# Minibinder mutations against ABC-three component system middle component 2

Target, from an unclassified Schaalia (possibly one domain of the protein): MMSNLLNSRMDLAIRCLLILSATPNTPRSITDLAAIDLLATRGADFGLMHTNLHGDLRTELGRLSGRDPRIRAAIQWSQLRGLTTRTIQGIQATKQGSDLAAQLDSPYYQQYRKALIFALDYVDRHTLDQVRAMIHAVAPRAFEEEQ

Starting binder, 69 residues: MSSSISILALIADAFAESYDELISRGIDPDDLDKFDFDDLDFDEDSIDDLDEDEVKNLAKRFKDHFLKQ

Folding the sequences together gives this model.
């Protein structure tokens, strides 16, 4: 499993906390979080924003098949630390998780919060199947398997 | 207990600031996203055990990897 500065298990958990804190009354599934994070980090590919936060890499995070397991691991990591909780309705941030998200102040996280405005606007107006169909149509690489 | 959330925020911001600095210096984001912590002999599972000085040192080692090449 590839890991680096902004794609470690902690970093993915942090971005999930930002998503969950932006819509605190909306529980999310793993697949919801993965799609929102993809759109927020690569939103220019989808016409949602002007710039991408991450490179156009052939990493496992550039593929949905690789992203879902990574997000699941990040959420498990965050649950063990009391940052997220899981109910029958989905995953939510705890008070501690929301407090952590609120403390992040770097330009990267300021840009990520701005990107979330566009990503959440899209995802919340569509079904998950519609979001995945749009990703497939615009970025078919996201559905590629490793050779 | 209560210190763990402050340390995680410190780590997350230090990593993000290092990424932002490298981008501002013209490092290709594709090269940053390919980098693996194993190349610095850092175990991701140790991240909870870092103190503030160790975080700054790790962030510096990461930046030096790209800027001293």
């Amino acid at each position: 499993m590839m890991s680096n500065l902004l794609n470690s298990r902690m970093d993915l958990a942090i971005r999930c906390l930002l998503i969950l804190s932006a819509t605190p009354n909306t529980p999310r599934s793993i697949t919801d979080l993965a799609a929102i994070d993809l759109l927020a980090t690569r939103g220019a590919d989808f016409g949602l924003m002007h710039t991408n936060l991450h490179g156009d890499l052939r990493t496992e995070l550039g593929r949905l098949s690789g992203r879902d397991p990574r997000i699941r691991a990040a959420i498990q990591w965050s649950q063990l630390r009391g940052l997220t909780t899981r109910t029958i309705q989905g995953i939510q941030a705890t008070k501690q998780g929301s407090d952590l998200a609120a403390q992040l102040d770097s330009p990267y996280y300021q840009q990520y919060r701005k990107a979330l405005i566009f990503a959440l606007d899209y995802v919340d107006r569509h079904t998950l199947d519609q979001v995945r169909a749009m990703i497939h149509a615009v970025a078919p690489r996201a559905f590629e398997e490793e050779q | 207990m209560s210190s763990s959330i402050s340390i995680l925020a410190l780590i997350a911001d230090a990593f993000a600031e290092s990424y932002d600095e490298l981008i501002s210096r013209g490092i290709d984001p594709d090269d940053l996203d390919k980098f693996d912590f194993d190349d610095l002999d850092f175990d991701e599972d140790s991240i909870d055990d870092l103190d503030e000085d160790e975080v700054k040192n790790l962030a510096k080692r990461f930046k030096d990897h790209f800027l001293k090449q």

The site on the target combines an N-terminal stretch (Ser3 to Asp11), a loop around His54, the helical residues Trp77 and Arg81, and a segment from Leu100 to Tyr109. The binder's first helix lies against target Met10, Leu100, Tyr108 and Tyr109. Its second helix meets the His54 loop, and the long binder loop that follows runs along the target's N-terminal stretch.

All structures and outcomes here come from prediction, and none from measurement. Mutations are always in the binder, and each design is built on and compared with the parent, the best design so far.

## The first helix and its neighbours

Design 1 is Ala16→Lys + Leu32→Val, and computed binding goes down. Ala16 rests against target Tyr108 and Tyr109, whereas the lysine finds no stable partner in this model. Position 32 only grazes the target before and after. Binder Asp20 also leaves its packing on target Tyr108, and Asp33 loses a hydrogen bond to target His54. The loss cannot be assigned to either mutation alone.

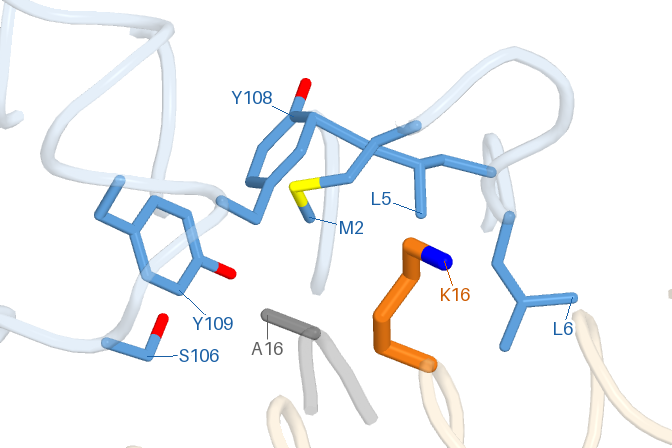
Ala16→Lys near target Leu6, Tyr108 and Tyr109, with the old side chain in gray, the new one in orange and target residues in blue. Each close-up shows one of several predicted models, with close polar atoms joined by dashes; the description keeps to bonds found in a majority of the models.

Design 2, Leu8→Met + Ala16→Asn + Glu44→Ala, comes out far behind in the prediction. No reliable pose emerges, so only the old contacts offer clues. Binder Leu8 sits among target Met10, Trp77 and Leu100, Ala16 lies on the two target tyrosines, and Glu44 hydrogen-bonds to target Ser3 and the Arg9 backbone. Alanine cannot supply such side-chain bonds, but three sites are disturbed at once.

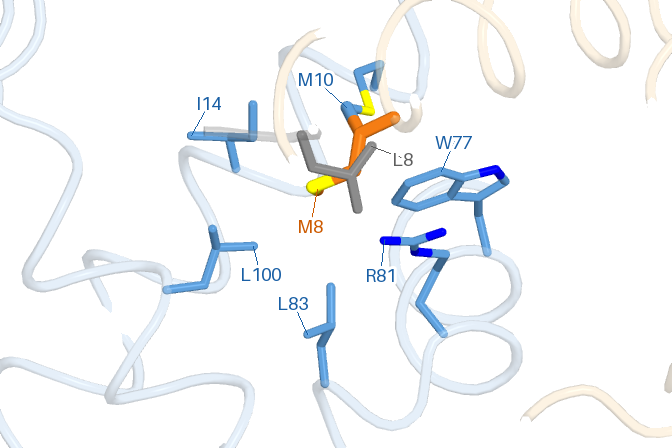
Leu8→Met with target Met10, Trp77 and Leu100.

## Around the target's His54 loop and N-terminal stretch

Design 3, Tyr19→Arg + Leu32→Val + Asp33→Asn + Ile47→Val, is expected to be a stronger binder and becomes the parent. Tyr19 packs on target Leu6; the arginine instead lies against target Leu5 and hydrogen-bonds to the Leu53 backbone. Its long stem and polar tip plausibly suit this meeting of a leucine and an exposed loop. Asn33 trades the aspartate's contacts with target Asn4, His54, Gly55 and Leu57 for packing on Leu6 and a bond to the His54 backbone. Val47 touches target Trp77 rather than Met10, and Val32 stays peripheral. Binder Phe35 also gains a backbone pairing with target Leu5. The credit belongs to the set.

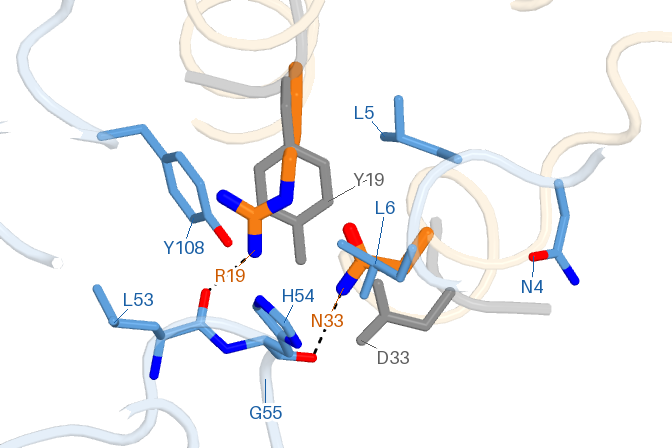
Asp33→Asn and Tyr19→Arg with target Leu5, Leu6, Leu53 and His54.

With Ala9→Lys + Ala12→Gly + Phe35→His, design 4 sends computed binding sharply down. The pose shifts. Lys9 leans on target Gln103, which the alanine only brushes, and Gly12 swaps packing on target Ile14 and Tyr109 for a backbone hydrogen bond to Tyr109. His35 no longer pairs with target Leu5, and binder Asp13 loses its hold on target Leu104 and Asp105. Glycine may loosen the helix as well as remove a snug methyl group.

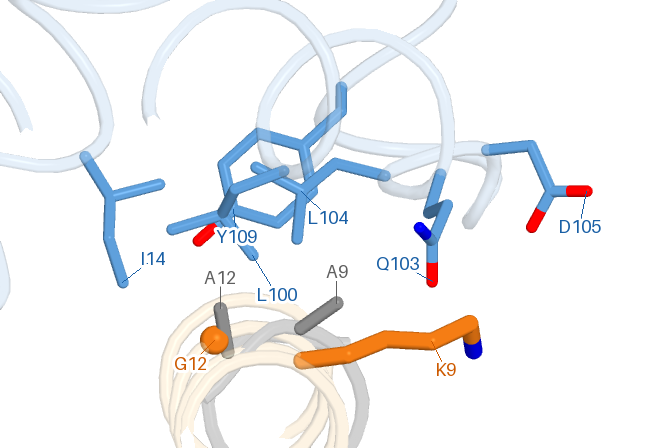
Ala12→Gly and Ala9→Lys with target Ile14, Gln103 and Tyr109.

Design 5, Ala16→Lys + Phe37→Leu, comes out ahead in the prediction and is the new parent. Lys16 keeps the alanine's packing on target Tyr108 and Tyr109, reaches Leu6, hydrogen-bonds to Tyr109 and forms a salt bridge with Asp11. Lysine suits a spot where its hydrocarbon stem can lie on aromatic rings while its charge meets an acid. Leu37 preserves the backbone pairing with target Ser3 and packing on Asn4 and Leu5, giving up Ser8. The same lysine finds no partner in design 1, so its value seems to depend on the surrounding residues.

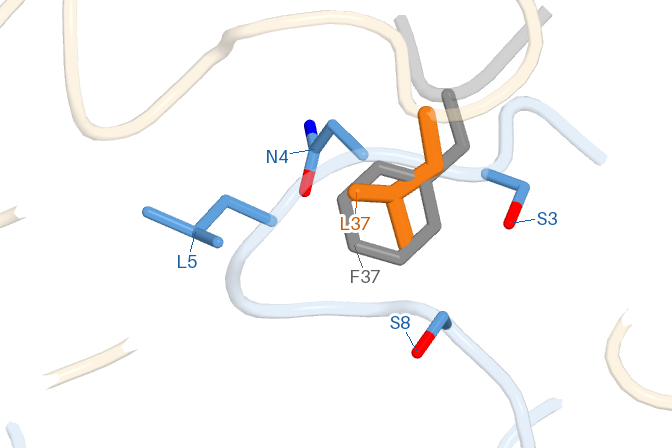
Phe37→Leu with target Ser3, Asn4, Leu5 and Ser8.

## The surface around target Met10

Design 6, Ile11→Tyr + Ala12→Ile + Arg19→Ser + Glu44→Met, is expected to be a much weaker binder. In the parent, Glu44 forms a salt bridge with target Arg9 and hydrogen-bonds to Ser8 and the backbone of Arg9 and Met10. Methionine retains only packing on Ser8. Ser19 loses the bond to target Leu53, Tyr11 stays on target Met10, and Ile12 spreads from target Tyr109 to Leu6 and Tyr108. The pose moves, and the added hydrophobic contact apparently cannot replace the polar anchors.

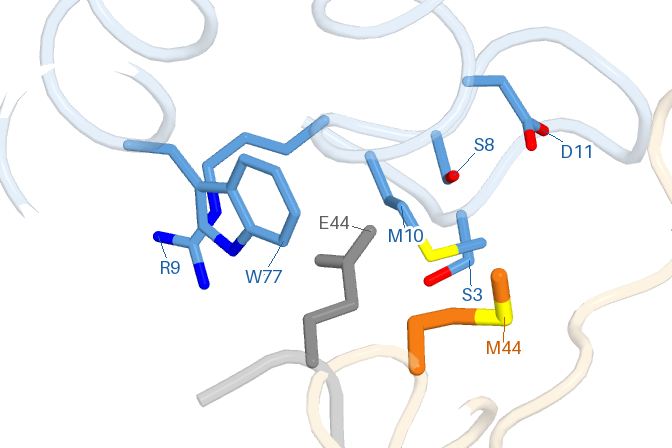
Glu44→Met with target Ser8, Arg9 and Met10.

Design 7, Ile11→Phe + Pro29→Gln, leaves computed binding about level, and the parent stays. Phenylalanine covers target Met10 as isoleucine does, so an aromatic ring seems tolerated there. Gln29 reaches the backbone of target His54, where proline has no lasting contact. Packing elsewhere is both gained and lost, and the new hydrogen bond brings no net advantage.

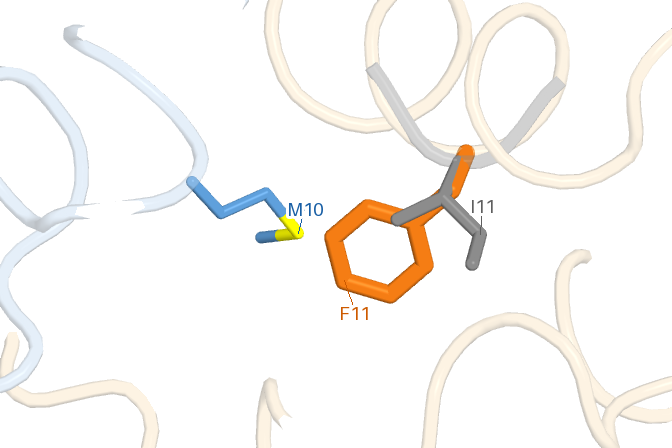
Ile11→Phe beside target Met10.

## Target Asp11 and the segment from Gln103 to Tyr109

For design 8, Leu8→Gly + Lys16→Glu, computed binding drops steeply. The model cannot place this binder with confidence. Glycine removes the side chain that packs on target Trp77 and Leu100, while glutamate would bring a negative charge to where lysine pairs with target Asp11. Either could account for the loss.

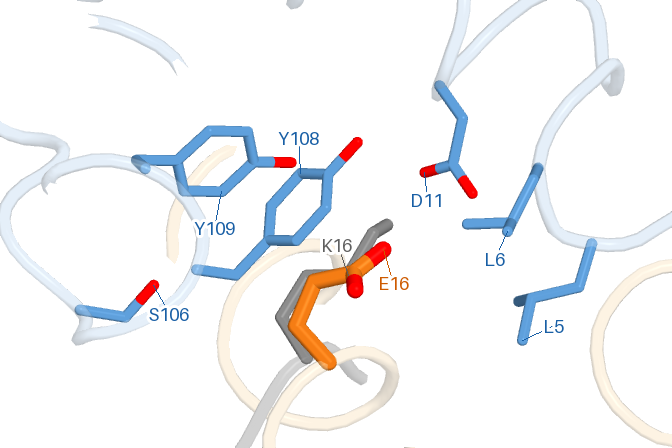
Lys16→Glu with target Asp11, Tyr108 and Tyr109.

Design 9 is Asp13→Asn + Pro29→Gln + Phe35→Ile. Computed binding goes up, and it becomes the parent. Asp13 already bonds to target Ser106 and the backbone of Asp105 and Ser106. Asparagine keeps those backbone bonds and adds the Gln103 backbone and the Asp105 side chain, though it gives up some packing and the Ser106 side-chain bond. A neutral amide, able both to donate and to accept, plausibly fits better beside an acid. Gln29 bonds to the backbone of target Gly55, and Ile35 adds packing on target Leu5 to its backbone pairing. The gain comes despite binder Glu17 now lying near target Asp105, a like charge.

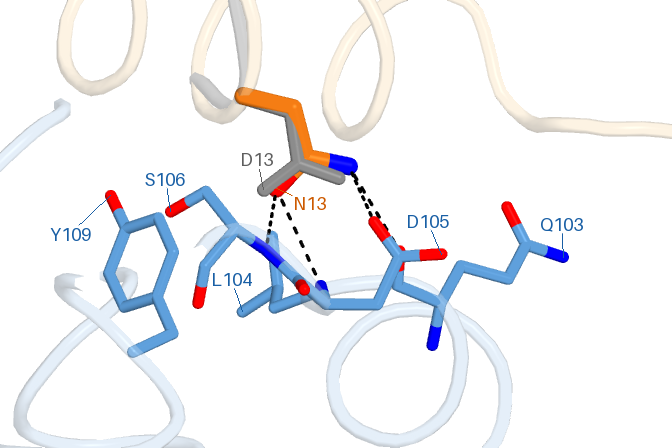
Asp13→Asn with target Gln103, Asp105 and Ser106.

Design 10, Lys16→Arg + Glu44→Gly, falls far behind in the prediction. Arginine retains the salt bridge to target Asp11 and the tyrosine packing, but loses the hydrogen bond to Tyr109 and approaches the positive target Arg15. Gly44 merely skims the surface, with none of the glutamate's bonds to target Ser8, Arg9 and Met10. Losing that network is a likely cause, although the arginine may contribute.

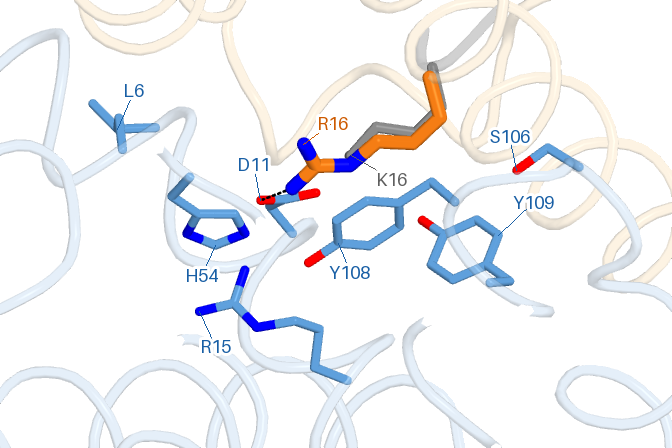
Lys16→Arg with target Asp11, Arg15, Tyr108 and Tyr109.

Design 11, Ala12→Leu + Lys16→Leu + Val47→Asp + Phe62→Arg, is predicted to bind far more weakly. There is no trustworthy pose to inspect. Leu12 may crowd target Tyr109, and Leu16 cannot form a salt bridge with target Asp11. The other mutations put charges where the parent has hydrophobic contacts, Val47 on target Trp77 and Phe62 on target Leu5.

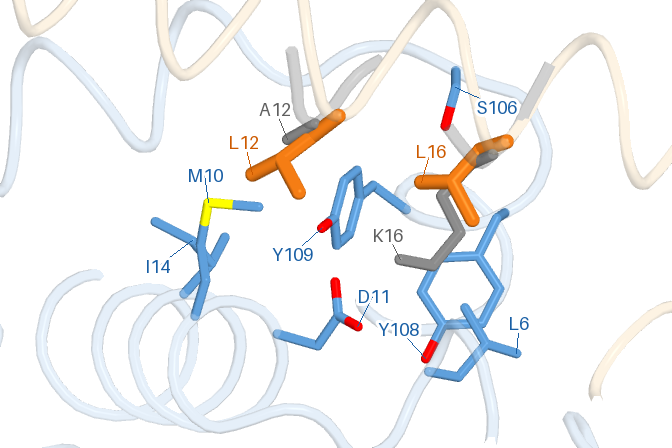
Lys16→Leu and Ala12→Leu with target Asp11, Tyr108 and Tyr109.

## Target Leu5 and the adjoining loops

In design 12, Ile35→Arg + Phe62→Pro, computed binding goes down by a large margin. Both positions still touch target Leu5, and Arg35 keeps the backbone pairing, so their own contacts explain little. Proline within the third helix may destabilize the binder's fold. Elsewhere, binder Lys16 loses its hydrogen bond to target Tyr109, and Val47 leaves target Trp77.

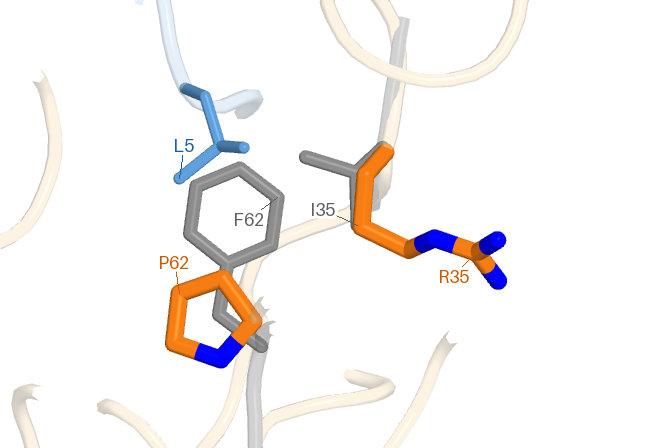
Ile35→Arg and Phe62→Pro with target Leu5.

Design 13, Asn33→Asp + Lys34→Asn, comes out roughly even in the prediction and is not carried forward. Asp33 still packs on target Leu6, with its hydrogen bond moving from the His54 backbone to that of Gly55. Asn34 replaces the lysine's glancing contacts with packing on target Leu57 and Arg58 and bonds to the backbone of Asp56 and Arg58. Binder Glu44 and Asp45 meanwhile lose their bonds to target Arg81, so gains and losses may cancel.

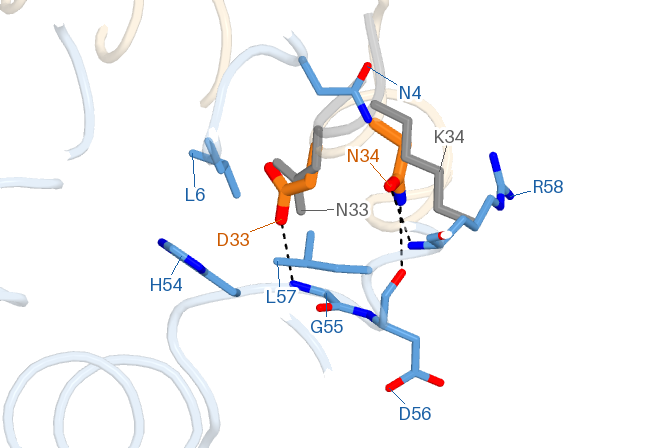
Asn33→Asp and Lys34→Asn with target Leu6 and the stretch from His54 to Arg58.

Design 14, Ser6→Asp + Leu37→Met + Val47→Leu, is expected to bind about as well as the parent, which is kept. Position 6 still hydrogen-bonds to target Gln103, now through its side chain. Met37 retains the pairing with target Ser3 and adds packing on Leu5, and Leu47 contacts target Met10 in place of Trp77. Binder Ile35 loses its backbone pairing with target Leu5, and Lys16 its bond to target Tyr109. The mutated positions appear to accept some variety.

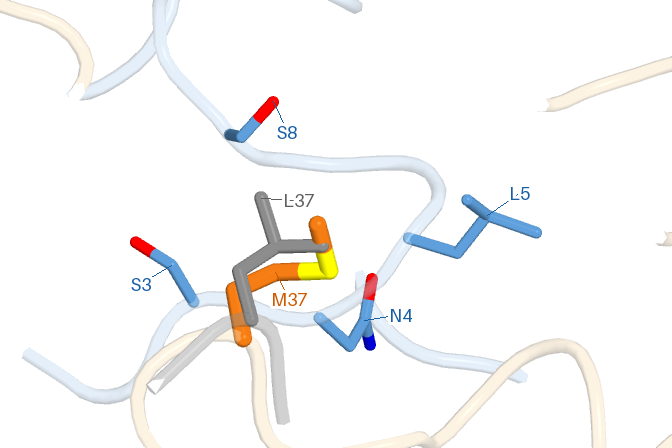
Leu37→Met with target Ser3, Asn4 and Leu5.

## Polar contacts at target Arg9, Asp11 and Asp105

Design 15, Ala12→Arg + Lys16→Tyr + Asp20→Lys + Glu44→Leu, ends up far behind in the prediction. Its placement on the target is uncertain. Tyr16 and Leu44 lack the charges that pair with target Asp11 and Arg9, and Arg12 is bulky for the alanine's spot against target Tyr109. Asp20 has only slight contact with target Pro107 and Tyr108, which makes its replacement a less obvious cause.

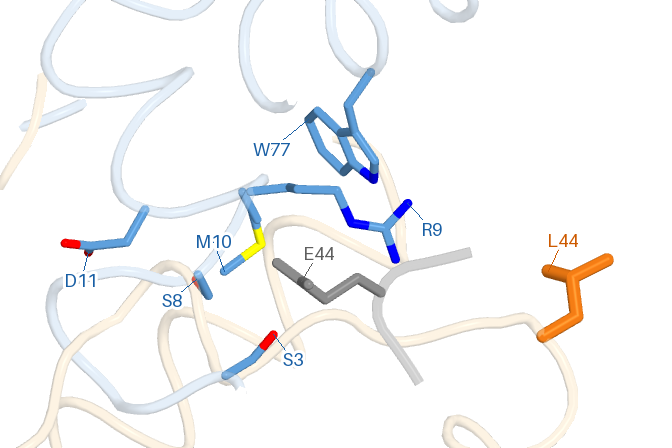
Glu44→Leu, laid onto the parent's pose, with target Ser8, Arg9 and Met10.

Design 16, Asn13→Leu + Lys16→Gly + Lys34→Gly + Phe62→Tyr, lowers computed binding greatly. The pose shifts, and positions 13, 16 and 34 make no consistent contact. Gone are the asparagine's bonds to target Gln103, Asp105 and Ser106, and the Lys16 contacts with target Asp11 and the tyrosines. Tyr62 still packs on target Leu5, but binder Arg19 and Asn33 lose their bonds to the target's His54 loop. The first helix probably needs its polar contacts to stay in register.

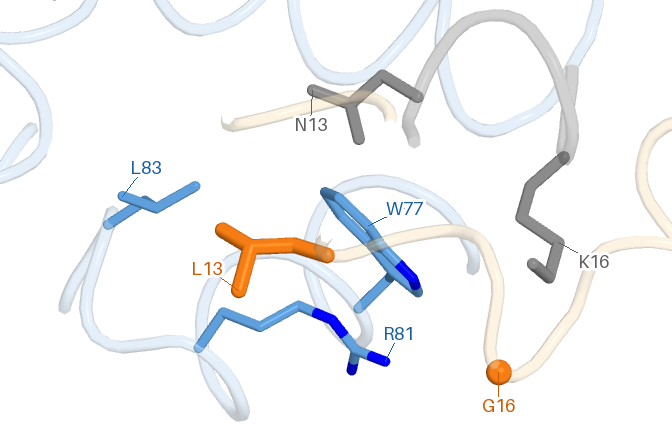
Asn13→Leu and Lys16→Gly, with the parent laid onto the new pose and target Trp77, Arg81 and Leu83 drawn.

## The resulting complex

Design 9 is the best overall, carrying its own mutations and those of designs 3 and 5. It is predicted to bind much more strongly than the starting binder, with a confidently modelled interface.

Its sequence: MSSSISILALIANAFKESRDELISRGIDQDDVNKIDLDDLDFDEDSVDDLDEDEVKNLAKRFKDHFLKQ

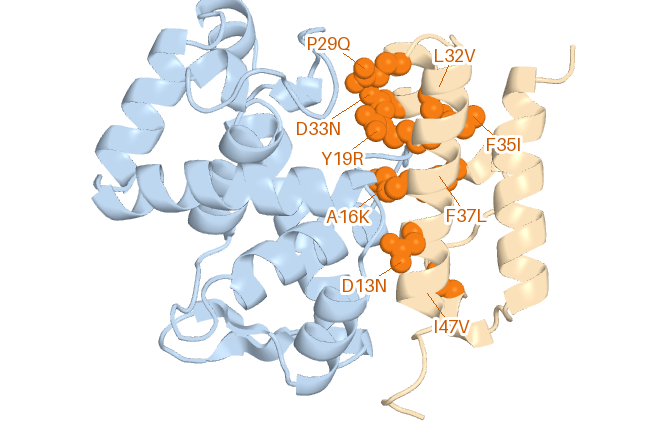
The whole complex, with the target in pale blue, the binder in pale orange and side chains that differ from the start as orange spheres.

## What this target wants from a binder

The predictions favor a first helix that combines close packing with well-placed polar groups. That means leucine at binder position 8 against target Trp77 and Leu100, a hydrophobic residue at 11 over target Met10, and a small alanine at 12 against target Tyr109. Asn13 bonds to the target around Asp105, Lys16 links target Asp11 with the tyrosines, and Arg19 reaches the target Leu53 backbone.

In the binder's long loop, they favor backbone pairing with target Leu5 and Ser3 through positions 35 and 37, with hydrophobic side chains there and at 47. Phe62 adds cover for target Leu5. Glu44 anchors the loop at target Ser8 to Met10, while Asp45 and Asp48 pair with target Arg9 and Arg81. Along the target's His54 loop, several polar arrangements perform alike.

Because mutations always come in groups, these preferences are inferences. Still, every design that replaces binder Leu8, Ala12, Glu44 or Phe62, or removes Lys16 once it is established, is predicted to bind far more weakly. The predictions argue against stripping those charges, adding bulk at position 12, or placing glycine or proline in the helices that contact the target.